Q: What surface does this minibinder cover on its target, a glutaredoxin domain-containing protein from Arcella intermedia?

Target: MTSPDSFIQETLNAHPVVVFSKSWCGYCTRVKGLFTKIGVTYHDVDLEKVSNGSGIQQTLKKMTGQSTVPSVWIGKKFVGGCDDTHRLHSNGKLKELLQNAQVSSNL

Starting binder: SKSPRELLREARRVLGREGVREMRRFIRMMNRGEDSDDIKRDMARALSRLSRRRLRRLRSLLRQLREESRDMPLLAGRASFVISVVNTIL

Structure prediction before any mutation:
């Protein structure tokens, strides 16, 4: 049985780009659409489908101060939500984060 | 079978003007990725104002919508979410 903290750490260790999301969340769809558009492979964690998704979301809140999804992580670093990710894209900093994490993109 | 567009029109007729207004509010909460239990609780309160007949019709329409929108994950996910809330009422 994996604690929420252990699940998050294992997930971040295994995948350079992680989006914690919910299928019905429009901003989650939007940020995933951005990654697809720029050719970034990401790992999607649907909190409605995983064991103890509520506990995982609470743990993400404790770690980051953000209580909502999407919760975007690149190279084990918290990026923020949809607006934060798009802001970094528009100012070129998302490309830098992806490069630093050795993630391929069309940027 | 009916298109997702036709099914949404029928679902809106079942909800009525006030129900559509409430559903738009819930969609905004969903877009922000707010807590699932908070949204479910508020949505259940709002939907409980509908008759059981309307709730059963809404559920039937949403099940069809989910089937017809398998290639539209956001719409299918929202349909599934609302179905789960209706099931707690019925």
């Amino acid at each position: 049985m994996t604690s929420p903290d252990s699940f998050i750490q294992e997930t971040l260790n295994a995948h350079p780009v992680v989006v914690f999301s919910k299928s019905w969340c429009g901003y989650c769809t939007r940020v995933k659409g951005l990654f697809t558009k720029i050719g970034v492979t990401y790992h999607d964690v649907d909190l409605e489908k995983v064991s103890n998704g509520s506990g995982i979301q609470q743990t993400l809140k404790k770690m980051t101060g953000q209580s909502t999804v999407p919760s975007v992580w690149i190279g084990k670093k918290f990026v923020g939500g949809c607006d934060d990710t798009h802001r970094l894209h528009s100012n070129g900093k998302l490309k830098e984060l992806l490069q630093n994490a050795q993630v391929s993109s069309n940027l | 079978s009916k298109s997702p567009r036709e099914l949404l029109r029928e679902a809106r007729r079942v909800l009525g003007r006030e129900g559509v207004r409430e559903m738009r509010r819930f969609i905004r909460m969903m877009n922000r990725g707010e807590d699932s239990d908070d949204i479910k609780r508020d949505m259940a309160r709002a939907l409980s104002r509908l008759s059981r007949r309307r709730l059963r019709r809404l559920r039937s329409l949403l099940r069809q919508l989910r089937e017809e929108s398998r290639d539209m994950p956001l719409l299918a996910g929202r349909a599934s979410f609302v179905i789960s809330v209706v099931n707690t009422i019925l």

A: It covers a tryptophan-bearing loop, the start of the following helix and some neighbouring loops. The target's Trp24 packs against binder Met30, Ile39, Leu74, Arg78 and Phe81. Binder Asn31 and Gly33 hydrogen-bond to the target's backbone, and binder Ser36 to the target's Lys22 and Glu48. All structures and effects on binding here are computed, not measured.

Q: With that binder as the parent, what comes of editing its glutamate 34 to methionine and methionine 72 to aspartate?

A: Predicted binding is about the same, so the parent stays. Loop residue 34 only grazes the target's Lys22 and Trp24 in either form, and gives up a faint touch on Thr68. Residue 72 has no lasting contact before or after.

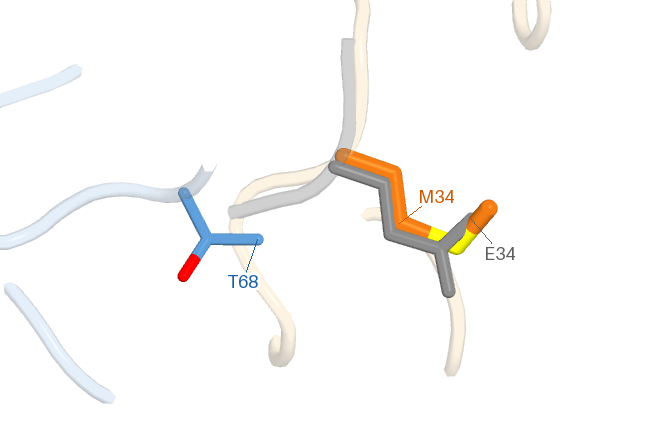
Glutamate 34 to methionine near target Thr68, with the old side chain gray, the new one orange and target residues blue. Each close-up shows one of several predicted models, with close polar atoms joined by dashes; the text counts only contacts that most of the models share.

Q: What about leucine 74 to phenylalanine?

A: Predicted affinity is lower, and the edit is dropped. From helix 5, leucine lies against the target's Trp24, Cys25 and Gly26, whereas phenylalanine misses Cys25. A rigid ring may follow this surface less closely.

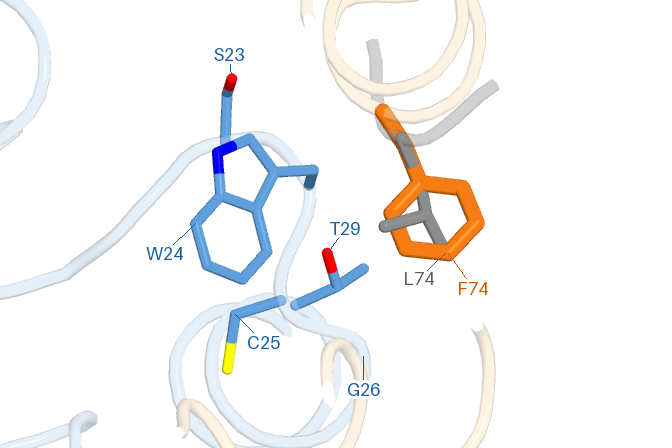
Leucine 74 to phenylalanine beside target Trp24, Cys25 and Gly26.

Q: And glycine 33 to asparagine with serine 36 to glutamine?

A: This variant has far weaker predicted binding and is discarded. In the parent, Gly33 bonds backbone to backbone with the target's Val69, and Ser36 bonds to Lys22 and Glu48. The variant cannot be placed reliably, so its contacts are unknown. Both edits add bulk, and either could be responsible.

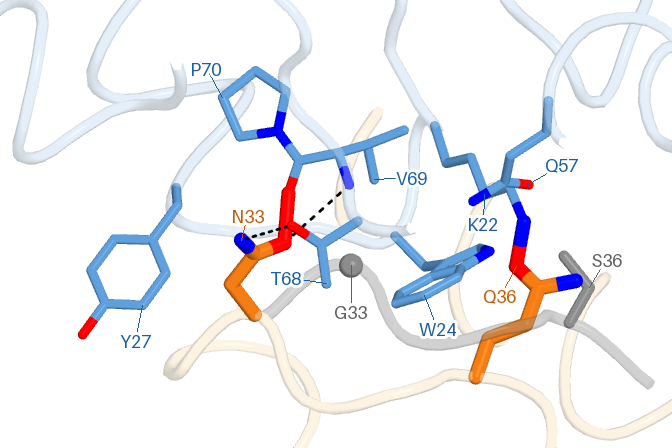
Glycine 33 to asparagine and serine 36 to glutamine, with target Lys22, Trp24 and Val69.

Q: How does glutamate 34 to alanine fare with phenylalanine 81 to tyrosine?

A: Predicted binding weakens, so neither is kept. Residue 34 stays marginal, no longer brushing the target's Thr68, and tyrosine rests on the target's Trp24 as phenylalanine does. The added hydroxyl may be awkward to bury, but the contacts don't settle the cause.

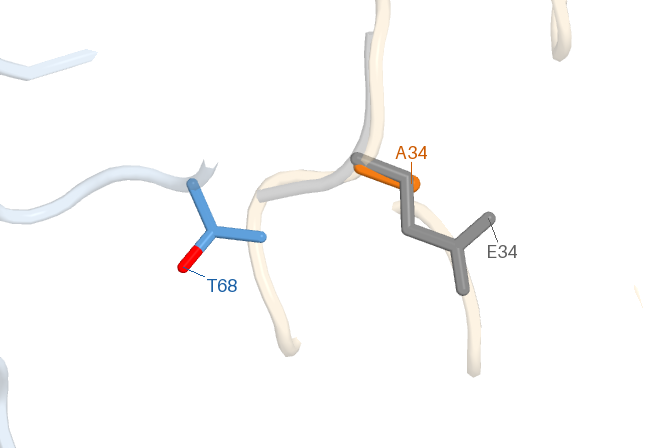
Glutamate 34 to alanine near target Thr68.

Q: What happens with phenylalanine 26 to valine and glycine 77 to serine?

A: Predicted affinity is higher, and this variant becomes the parent. Binder residue 26 makes no stable contact either way. Gly77 in helix 5 hardly reaches the target's Ser23 and Trp24, but serine sits against both, hydrogen-bonding to Ser23 and the Trp24 backbone. A small polar side chain plausibly fills a gap, though valine may contribute indirectly.

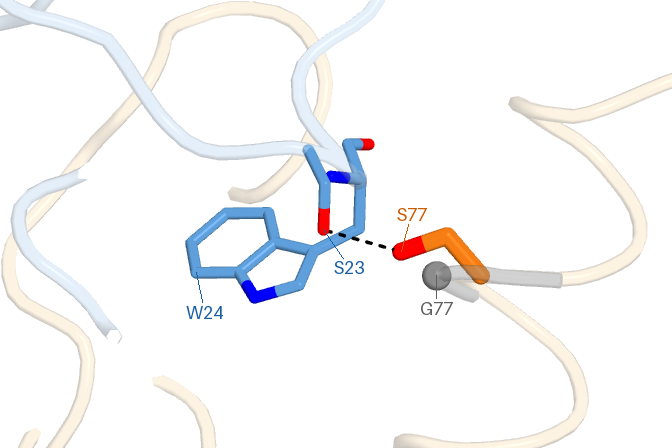
Glycine 77 to serine beside target Ser23 and Trp24.

Q: What does glycine 33 to lysine do alone?

A: It makes predicted binding much weaker and is rejected. Glycine brings the binder's loop close enough to bond with the target's Val69 backbone, while the lysine variant has no dependable placement. There may be no room for a side chain, or the loop may need a bend that glycine adopts most easily.

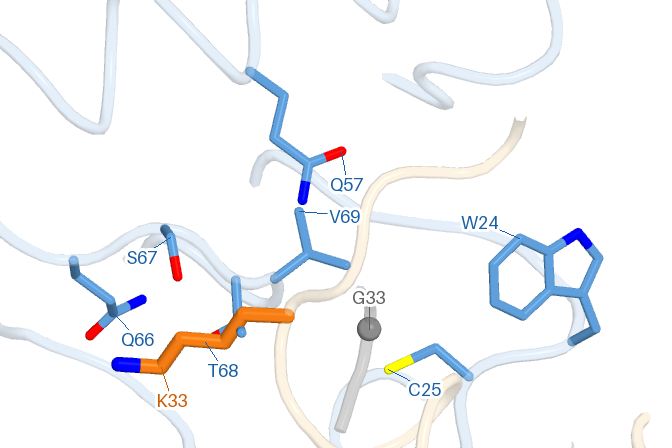
Glycine 33 to lysine, laid onto the parent's pose, near target Thr68 and Val69.

Q: And glycine 33 to asparagine with aspartate 35 to glutamate?

A: Predicted affinity falls sharply, so the parent stands. Asn33 presses against the target's Thr68 and Val69 and still bonds to the Val69 backbone, while residue 35 loses a faint touch on Lys22. Elsewhere, binder Asn31 loses its backbone bond to the target's Tyr27, and binder Ser77 its bonds to Ser23 and Trp24. Making room for asparagine may shift the whole binder.

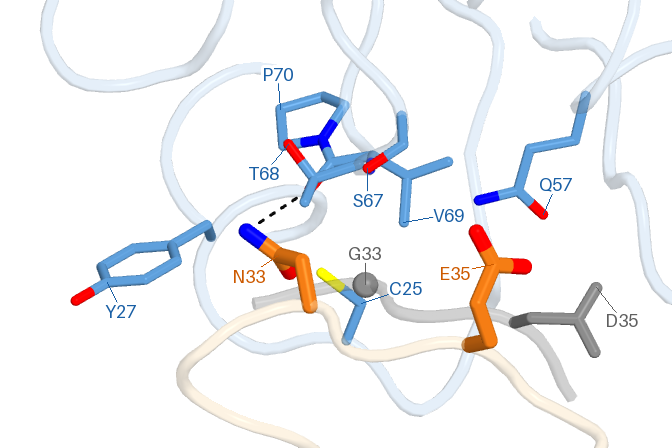
Glycine 33 to asparagine and aspartate 35 to glutamate, with target Tyr27, Thr68 and Val69.

Q: What follows from aspartate 38 to glutamate with serine 77 to glycine?

A: Weaker predicted binding, and both edits are left behind. Residue 38 has no regular target partner in either form, while glycine gives up serine's packing and hydrogen bonds at the target's Ser23 and Trp24. That supports a role for Ser77, although the second edit prevents a clean comparison.

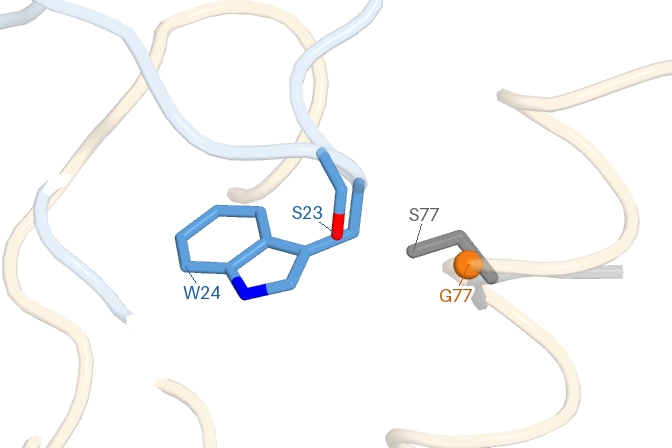
Serine 77 to glycine beside target Ser23 and Trp24.

Q: What about serine 36 to glutamine with serine 77 to lysine?

A: Predicted affinity is far lower, and the parent is unchanged. Gln36 leans on the target's Lys22, Trp24 and Glu48, and Lys77 on Ser23 and Trp24, but the hydrogen bonds of both serines disappear. A new bond from binder Asp37 to target Ser54 does not compensate. Longer side chains may overshoot these partners.

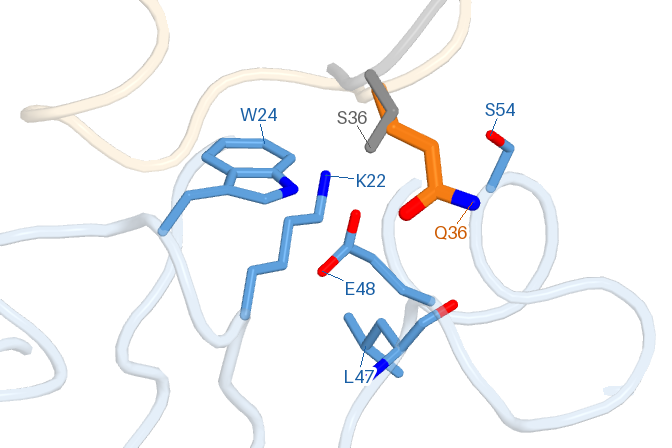
Serine 36 to glutamine among target Lys22, Trp24 and Glu48.

Q: And arginine 32 to threonine with arginine 78 to leucine?

A: Predicted binding is much weaker, so neither carries forward. Arg32 only skims the target around Tyr27 and Val69, whereas Arg78 lies against the target's Trp24 and bonds to its backbone. Leucine's side chain cannot hydrogen-bond, but the variant's position is too uncertain to blame either edit.

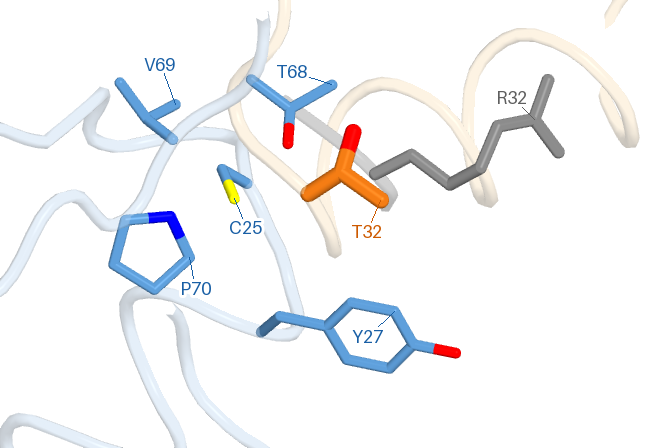
Arginine 32 to threonine, laid onto the parent's pose, near target Tyr27 and Val69.

Q: How does leucine 74 to glutamine compare?

A: Predicted affinity is essentially unchanged, and leucine stays. Glutamine keeps the contact with the target's Trp24 and exchanges packing on Gly26 for a hydrogen bond to Thr29, apparently an even trade.

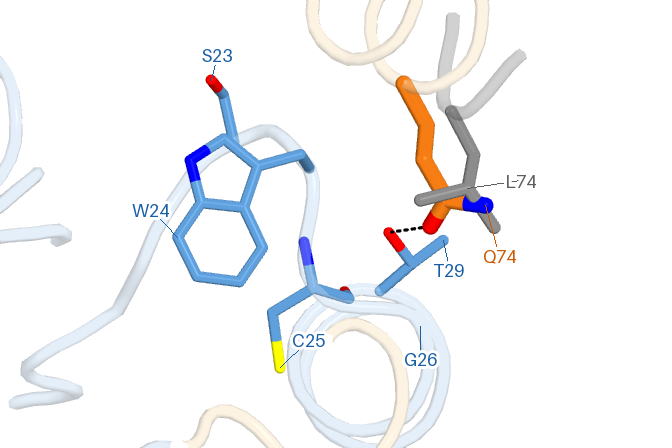
Leucine 74 to glutamine beside target Trp24, Gly26 and Thr29.

Q: What about glutamate 34 to glutamine with aspartate 37 to phenylalanine?

A: Predicted binding holds level, and the parent remains. Residue 34 brushes the same target residues, and neither side chain at 37 finds a steady partner. Binder Ser77 loses its bond to the target's Trp24 backbone, with no evident net cost.

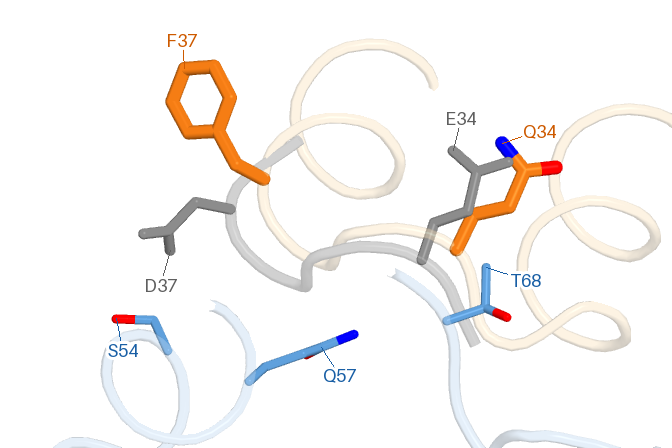
Glutamate 34 to glutamine and aspartate 37 to phenylalanine, near target Ser54, Gln57 and Thr68.

Q: And glycine 33 to lysine with serine 36 to arginine?

A: Predicted affinity drops a long way, and the variant is set aside. No trustworthy arrangement emerges to replace the parent's bonds with the target's Val69, Lys22 and Glu48. Lys33 does similar damage alone, so this says little about Arg36.

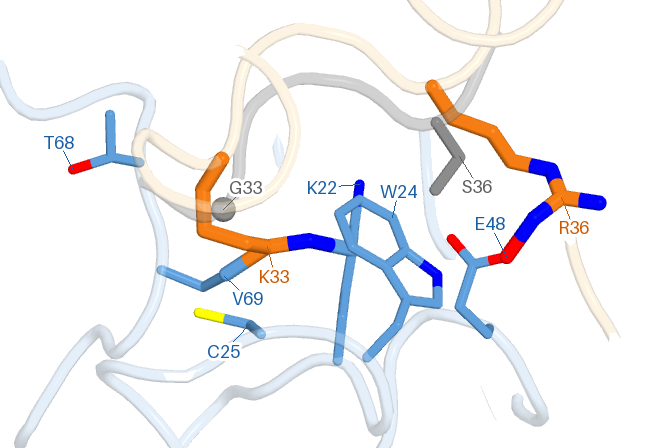
Glycine 33 to lysine and serine 36 to arginine, with target Lys22, Glu48 and Val69.

Q: What comes of leucine 74 to isoleucine with phenylalanine 81 to glutamate?

A: Predicted binding is weaker, and neither is adopted. Ile74 keeps the target's Trp24 but touches Thr29 instead of Gly26. Glu81 gives up the ring's packing on Trp24 and puts a negative charge near the target's Glu48, a likely source of repulsion. Binder Ser77 also loses its bond to the Trp24 backbone.

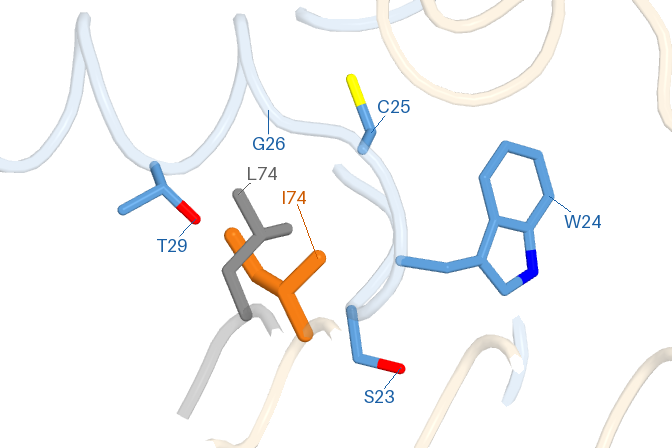
Leucine 74 to isoleucine beside target Trp24, Gly26 and Thr29.

Q: How about glutamate 34 to methionine with serine 36 to asparagine?

A: Stronger predicted binding makes this the parent. Asn36, in helix 3, keeps serine's hydrogen bonds to the target's Lys22 and Glu48. Met34 remains peripheral, adding a light touch on Gln57, and binder Ser77 moves its Ser23 bond to that residue's backbone. Asparagine's amide both donates and accepts hydrogen bonds, suiting those oppositely charged partners. Since Met34 shows no benefit in its earlier pairing, asparagine is the likelier contributor, though it is not isolated.

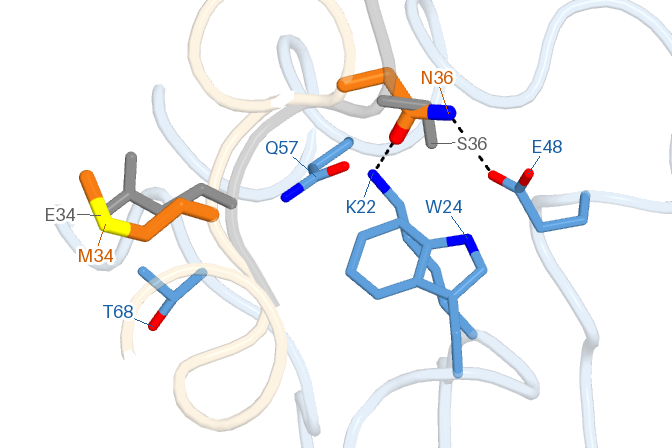
Serine 36 to asparagine and glutamate 34 to methionine, with target Lys22, Glu48 and Gln57.

Q: What does arginine 78 to glutamine do?

A: Predicted affinity rises, and the edit joins the parent. Glutamine preserves both the packing on the target's Trp24 and the bond to its backbone. Binder Asn31 now packs against target Gly26, binder Asn36 reaches Trp24, and binder Ser77 regains its earlier bond to Ser23. The shorter, neutral side chain may let the surfaces settle closer.

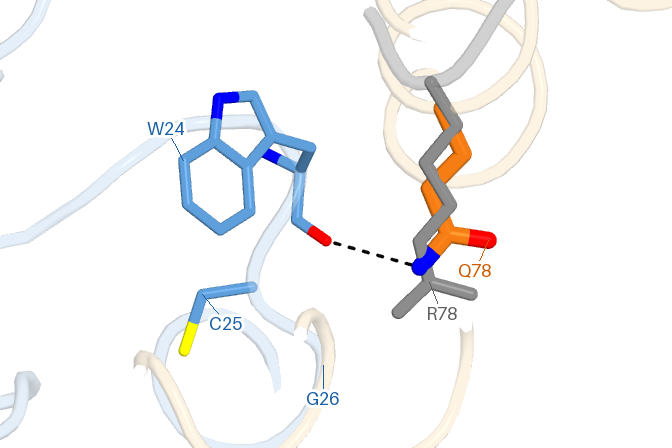
Arginine 78 to glutamine beside target Trp24, Cys25 and Gly26.

Q: And arginine 32 to isoleucine with asparagine 36 to leucine?

A: Predicted binding is far weaker, so both are dropped. Residue 32 rests on the target's Tyr27 either way. Leucine, though similar in size to asparagine, cannot bond to the target's Lys22 and Glu48 and scarcely meets them or Trp24. Binder Ser77 loses its hydrogen bonds too. The missing polar group at 36 is the likelier cause.

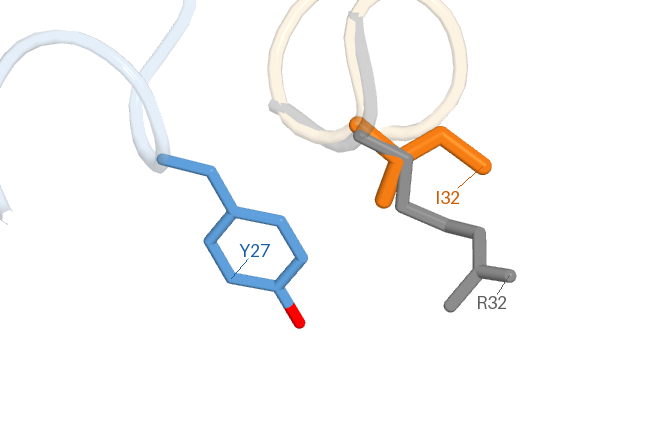
Arginine 32 to isoleucine beside target Tyr27.

Q: What about aspartate 35 to asparagine with leucine 74 to arginine?

A: Predicted affinity is lower, and the parent is retained. Residue 35 has no persistent contact in either form. Arg74 keeps the target's Trp24 and Gly26 but loses Cys25, while binder Asn31 gains a backbone bond to Gly26. A bulky charged group may fit poorly here, but the contacts explain little.

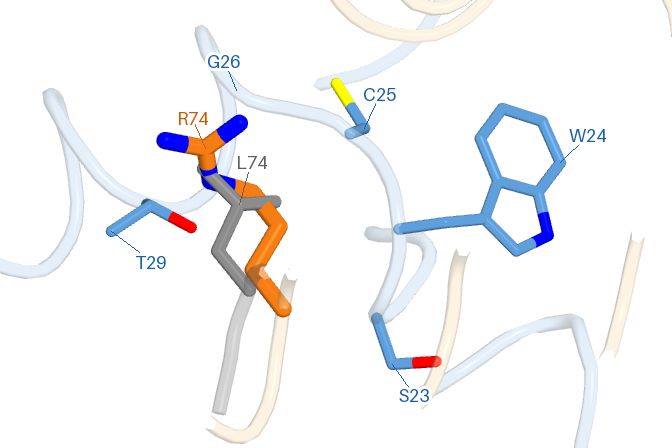
Leucine 74 to arginine beside target Trp24, Cys25 and Gly26.

Q: Which design is best overall?

A: The parent carrying phenylalanine 26 to valine, glutamate 34 to methionine, serine 36 to asparagine, glycine 77 to serine and arginine 78 to glutamine. Its predicted binding is far stronger than the starting binder's, and its interface is modelled with confidence.

Final binder: SKSPRELLREARRVLGREGVREMRRVIRMMNRGMDNDDIKRDMARALSRLSRRRLRRLRSLLRQLREESRDMPLLASQASFVISVVNTIL

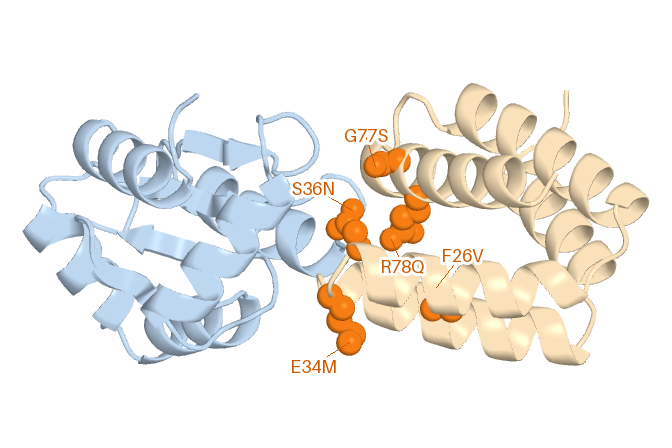
The final complex, with the target pale blue, the binder pale orange and side chains that differ from the start as orange spheres.

Q: What does this target want from a binder?

A: The predictions favor enclosing the target's Trp24 with binder Met30, Ile39, Leu74 and Phe81, and surrounding that hydrophobic patch with well-placed hydrogen bonds. On the binder, that means Asn31 against the backbone of target Gly26 and Tyr27, glycine at 33 against Val69, and a short polar side chain at 36, preferably asparagine, for Lys22 and Glu48. Serine at 77 and glutamine at 78 engage the target's Ser23 and Trp24. Position 74 also accepts glutamine, and peripheral 34 and 37 appear tolerant.

The predictions most clearly disfavor a side chain at 33, and also disfavor phenylalanine at 74. Paired edits further suggest avoiding long or nonpolar residues at 36, lysine at 77, leucine at 78 and a negative charge at 81, near the target's Glu48.